# Mutating a nanobody against oxygen-independent coproporphyrinogen III oxidase

The target was oxygen-independent coproporphyrinogen III oxidase from Gammaproteobacteria.

Target sequence: MLRGLRLSADDALRAELIQQLMCQGRADVAALAQRHAIDFATYFHDELQALAPLCADGLADYRDGTIQATARGRPLLRLIAMCFDRYLRQPAQPAPYSRAI

Starting nanobody, numbered sequentially along the chain: DVQLVESGGGSVQAGGSLRLSCAASGRSISDFIMAWFRQAPGKEREFVVAINLELGGISYADSVKGRFTISVDNAKDTVYLQMNSLKPEDTAVYYCAAGEYTVTNINDADYWGLGTQVTVSS

Co-folded model of the target and the binder:
Amino acid sequence: MLRGLRLSADDALRAELIQQLMCQGRADVAALAQRHAIDFATYFHDELQALAPLCADGLADYRDGTIQATARGRPLLRLIAMCFDRYLRQPAQPAPYSRAI
Amino acid sequence: DVQLVESGGGSVQAGGSLRLSCAASGRSISDFIMAWFRQAPGKEREFVVAINLELGGISYADSVKGRFTISVDNAKDTVYLQMNSLKPEDTAVYYCAAGEYTVTNINDADYWGLGTQVTVSS
């Protein structure tokens, strides 16, 4: 099999992080950073700035090498995970009446 | 489709220094996370350090942090491990490894060198 298709290292890193947040409601970002050989706080400085208001509102916690949704944040996992989506943010959901009618 | 060759191992007294090299051929090291692992006699192979050349990060095992430094020469496709303040517990075969996206687990590395022996005597 030819090795012709490759995700960028950034795509692979972000996909793993987003999958953990969406599927588990938490991500062991210390372990993630070690596996990908990055400094998490430096690499995701801007994304952590975007996460900070969600933490302040009690929707997520970032501590002890883990990002985790709180009970209040669990219904909003996509919002938390979108902090780490770079240029390919998921599209805004369509307004209900613009499509259904 | 990458081959890794380690060199620079040897014997040294505790407190001494060694510099290991890992020369890569076949593909550019910039496509990989490059790492060093080590295996002491009778023990499991363990992670030492990795560098993500695409993303620019470095991750050290706690046991070597502050004593070991990884560096690269991209033009020569070569990775170096500077080992300072060596201790007898650093005695091991040191392996160079390369992985596409992750490398800190033995199962994540796609390519391995044959290893170079480091012996630290008290």

All structures and binding effects described here were predicted by computation, and none was measured.

## CDR1 and CDR2 around target H36 and A9

The first candidate carried N52I in CDR2, where the asparagine had hydrogen-bonded to the backbone of target H36 and rested against A37. The model indicated greatly impaired binding relative to the parent, the best design so far. No reliable pose emerged. Isoleucine has no side-chain hydrogen-bonding group, so it probably left the target backbone without a polar partner.

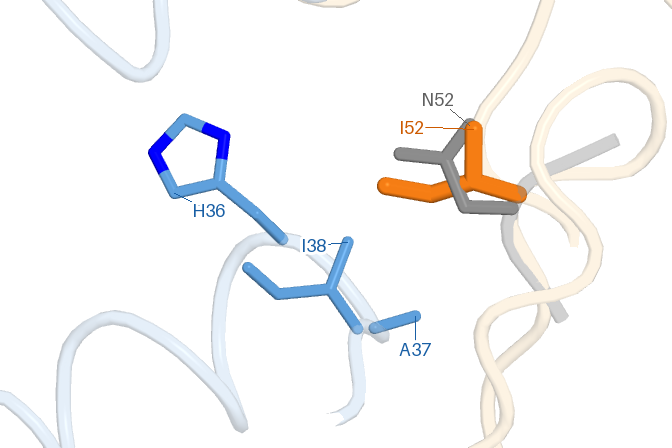
N52I overlaid on the parent's pose near target H36, A37 and I38, with the old side chain gray, the new one orange and target residues blue. These views use one predicted model apiece and draw its polar contacts as dashes; the text follows the consensus of the predictions, so the two can differ.

I33S changed a CDR1 isoleucine that lay against target H36. With this mutation, predicted binding weakened sharply. The binder could not be placed with confidence, but a small, polar serine would plausibly cover much less of the histidine ring.

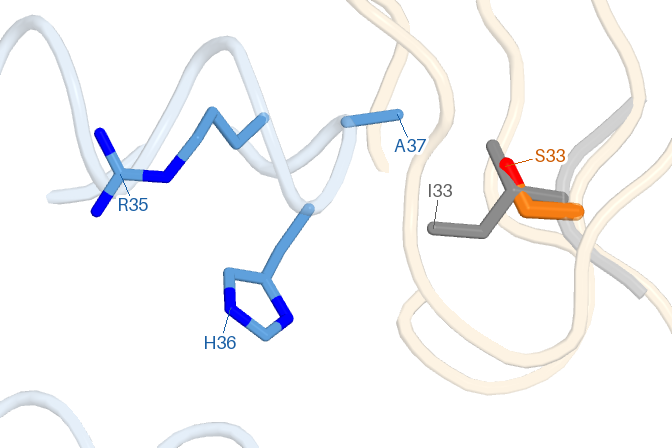
I33S overlaid on the parent's pose beside target R35, H36 and A37.

I33Q replaced the same isoleucine next to target H36 with glutamine. It weakened predicted binding, and the pose was again uncertain. The penalty was smaller than for serine, suggesting that extra bulk helped but could not substitute for a branched hydrocarbon surface.

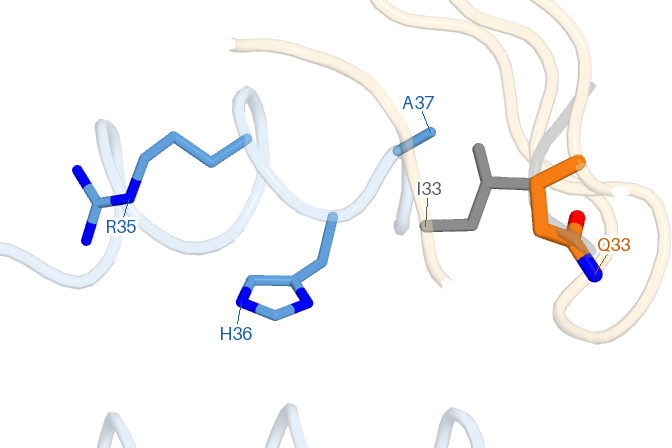
I33Q beside target R35, H36 and A37.

E54W altered a CDR2 glutamate that formed a salt bridge with target R6, touched A9 and hydrogen-bonded to the A9 backbone. When it was introduced into the parent, modelled binding was much weaker. There was no dependable pose to inspect. Tryptophan is bulky and uncharged, and likely could not reproduce the carboxylate's polar interactions.

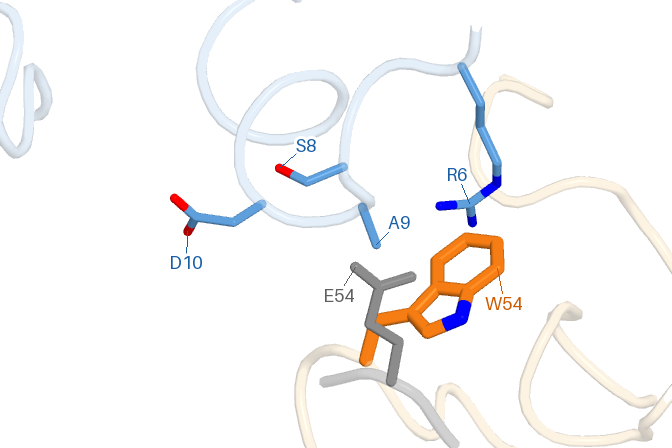
E54W overlaid on the parent's pose near target R6, S8, A9 and D10.

The next candidate combined I51Y and L55Y in CDR2. Binder I51 only grazed target A37, whereas L55 nestled among target A9, D10, I38 and Y43. In brief, the binding prediction was far worse. No convincing complex was obtained. Tyrosine may have been too large for the leucine's niche, although the effects of the two mutations could not be separated.

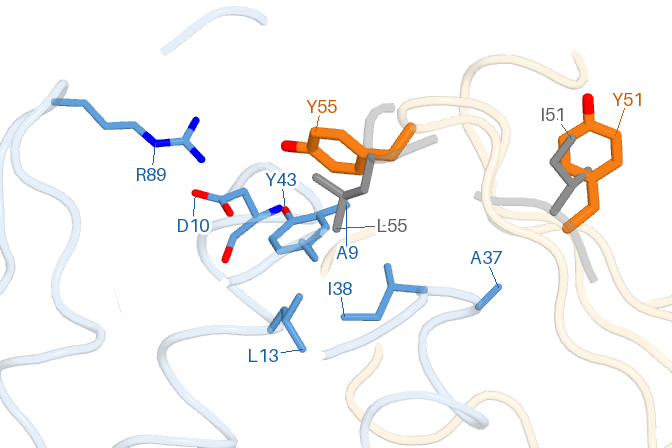
I51Y and L55Y with surrounding target residues, including A9, D10, A37, I38 and Y43.

## CDR3 and CDR2 along target Q34 to D39

Y101L and T102W were made together in CDR3. Binder Y101 contacted target R6, L7 and A12, hydrogen-bonded to the L7 backbone, and used its own backbone to bond with H36. Binder T102 sat against target R35 and H36. Compared with the parent, this candidate showed a loss of predicted affinity. Its pose was unresolved, and either the missing phenol ring or the added indole bulk could have been responsible.

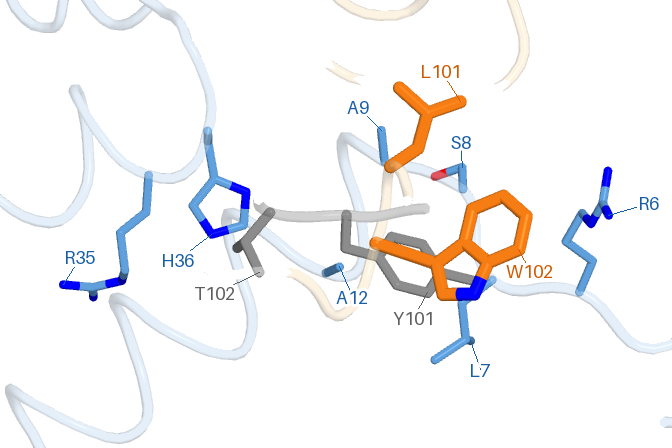
Y101L and T102W with nearby target residues, including R6, L7, A12, R35 and H36.

I58T and S59N changed the end of CDR2, where I58 had brushed target A37 and S59 had leaned on Q34 and A37. The model returned improved binding, and this candidate became the parent. The T58 backbone now hydrogen-bonded to the backbones of target A37 and D39. N59 kept the serine's packing and added a hydrogen bond to the backbone of target I38. Closer pairing with this target loop probably explained the gain, though neither mutation was tested alone.

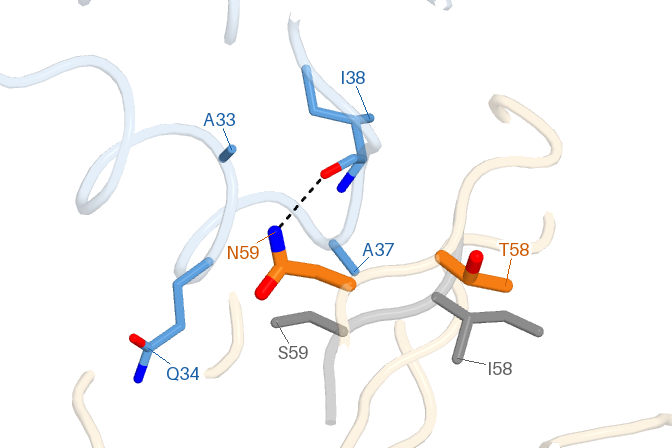
I58T and S59N beside target A33, Q34, A37 and I38.

I106V shortened a CDR3 residue that had no persistent contact with the target. With valine there, computed binding weakened, so isoleucine stayed. V106 also made no lasting contact, but elsewhere framework F47 lost its packing against target Q34, and binder T58 and N59 lost their hydrogen bonds to target A37 and I38, respectively. The isoleucine may have supported the binding surface from within the nanobody.

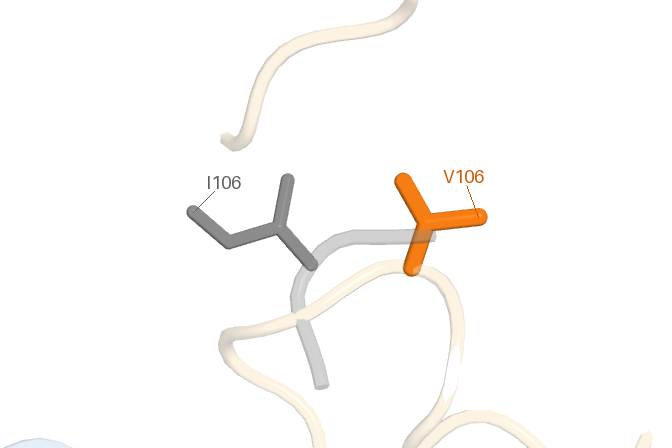
I106V with the parent overlaid on the candidate's pose and no target residue close enough to draw.

T104G removed a CDR3 side chain that had touched target Q34 and R35 in the starting design but had no stable contact in the current parent. It strengthened predicted binding and was carried forward. The G104 backbone hydrogen-bonded to target H36, while binder N105 packed against target R35 and binder I106 paired with the R35 backbone. Binder Y101 gained contact with target A9 but lost L7 and A12. Glycine's flexibility may have let the loop settle differently against the target.

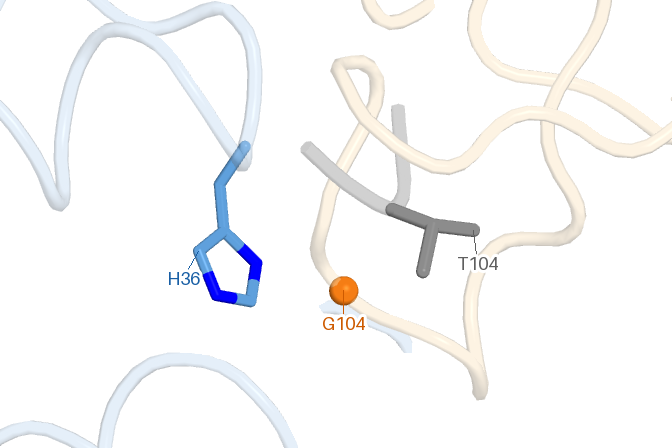
T104G near target H36, with the parent overlaid on the candidate's pose.

## CDR3 and CDR2 near target R6, R35 and H36

E100G removed a CDR3 glutamate that had originally formed a salt bridge with target R6 but by now had no regular partner on the target. When it entered the parent, modelled binding improved, and the mutation was kept. G100 only skimmed R6, but binder E54 regained its salt bridge to that arginine, and binder Y101 recovered its packing and hydrogen bond with target L7. The bond from binder G104 to target H36 disappeared, as did the contacts of binder I106 with target R35. Removing an unpaired charge, or loosening the loop, may have favored this arrangement.

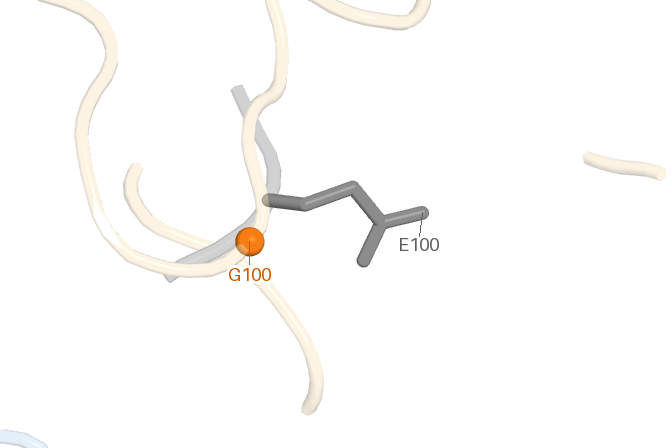
E100G, with no target residue close enough to draw.

N52L revisited the CDR2 asparagine that bonded to the backbone of target H36 and touched A37. The short verdict on predicted binding was much worse. The model found no trustworthy pose. Leucine is close to asparagine in size and shape, which pointed to the missing amide as the likely cause.

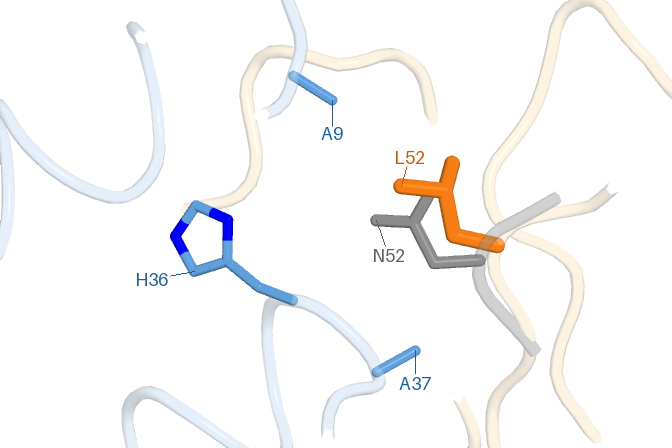
N52L overlaid on the parent's pose near target A9, H36 and A37.

T102R put a long, positive side chain where the CDR3 threonine met target R35 and H36. Relative to the parent, the candidate lost predicted affinity. R102 retained that packing and formed a salt bridge with target E16, but it also brought its charge close to R35. Repulsion, or the cost of fitting a larger residue, may have outweighed the new ion pair.

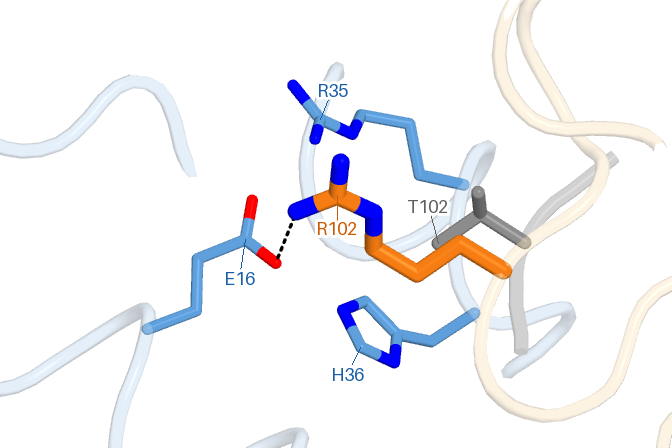
T102R with target E16, R35 and H36.

T102S and D108N were paired in CDR3. Binder T102 rested on target R35 and H36, and binder D108 formed a salt bridge with R35. The model reported impaired binding. S102 made only glancing contact with target A12, and N108 had no consistent target contact. Binder Y101 lost its packing with target A12 and its bond to H36, and binder V103 lost its backbone pairing with target R35. The missing methyl group, the missing charge or both may have unsettled the loop.

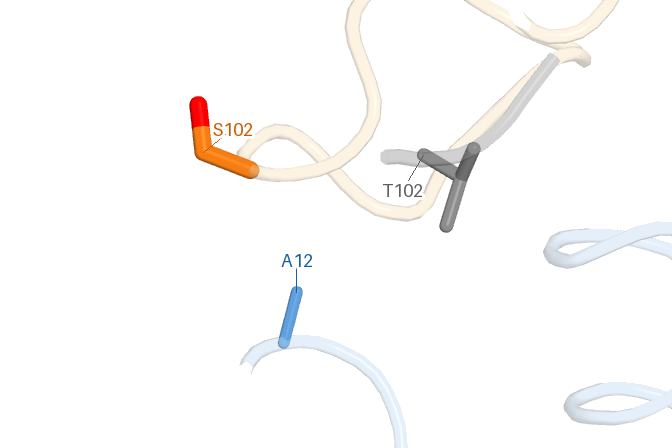
T102S near target A12, with the parent overlaid on the candidate's pose.

D108E lengthened the acidic binder residue paired with target R35. With this mutation, predicted binding held about steady, and the parent was retained. E108 preserved the salt bridge and also packed against R35, suggesting that either length was tolerated when the charge remained.

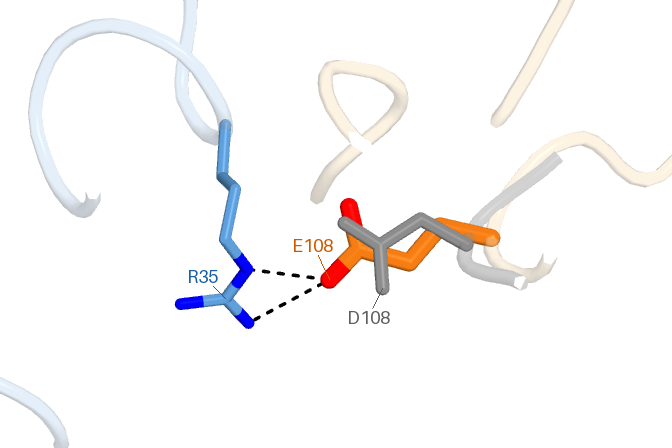
D108E beside target R35.

N52P placed proline at the CDR2 position that hydrogen-bonded to the backbone of target H36 and contacted A37. It severely weakened computed binding and left the pose undetermined. Like isoleucine and leucine, proline lacks the side-chain amide, the probable common cause, and its ring may also have strained the loop.

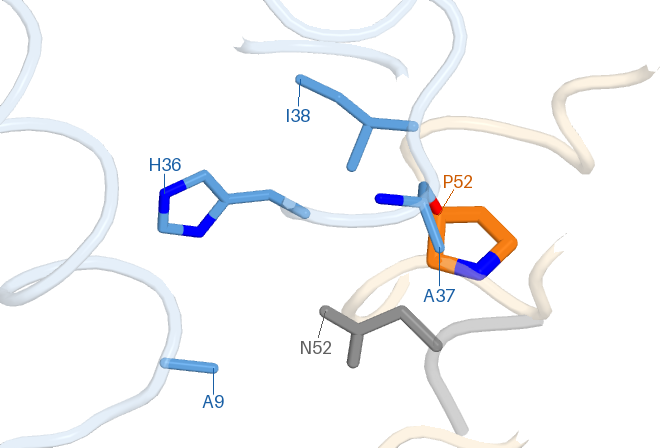
N52P overlaid on the parent's pose near target A9, H36, A37 and I38.

L53Q exchanged a CDR2 leucine with no sustained target contact for a polar residue. Once it was introduced into the parent, predicted binding improved, and it was carried forward. Q53 made no sustained contact either. Binder G104 lost backbone hydrogen bonds to target Q34 and R35, and binder N105 lost its packing against R35. These contacts did not explain the gain.

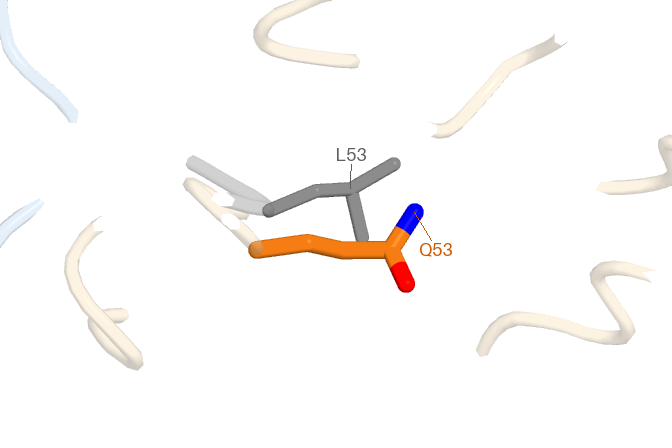
L53Q, with no target residue close enough to draw.

## The interface as a whole

The best design carried L53Q, I58T, S59N, E100G and T104G. Its predicted binding was far better than that of the starting nanobody, and its interface was modelled with confidence.

Final sequence: DVQLVESGGGSVQAGGSLRLSCAASGRSISDFIMAWFRQAPGKEREFVVAINQELGGTNYADSVKGRFTISVDNAKDTVYLQMNSLKPEDTAVYYCAAGGYTVGNINDADYWGLGTQVTVSS

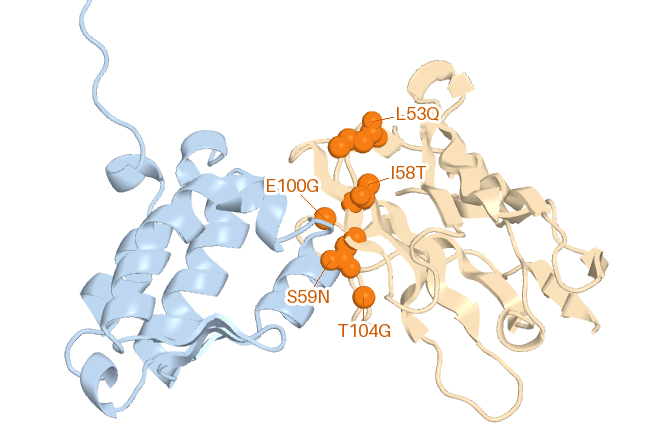
The whole final complex, with the target pale blue, the binder pale orange and side chains that differ from the start shown as orange spheres.

The predictions favored a binder that hydrogen-bonded to the target's exposed backbone. In CDR2, that meant asparagine at 52 for target H36, glutamate at 54 for target A9, and the T58 and N59 pair along target A37 to D39. In CDR3, tyrosine at 101 reached the backbone of target L7, and the V103 backbone paired with target R35.

Around those bonds, the preferred packing came from moderately sized side chains: isoleucine at 33 against target H36, leucine at 55 among target A9, D10, I38 and Y43, and threonine at 102 against target R35 and H36. Binder F47 and A50 added contact with target Q34 and A37, respectively. The preferences at 55, 58, 59 and 101 were less certain because those positions were changed only in pairs.

The predictions also favored glycine at binder positions 100 and 104, glutamine at 53 and isoleucine at 106, although none was a steady contact in the final complex. Either acidic residue was tolerated at 108. They argued against nonpolar replacements at 52, polar ones at 33, tryptophan at 54, the tyrosine pair at 51 and 55, and arginine at 102 beside target R35.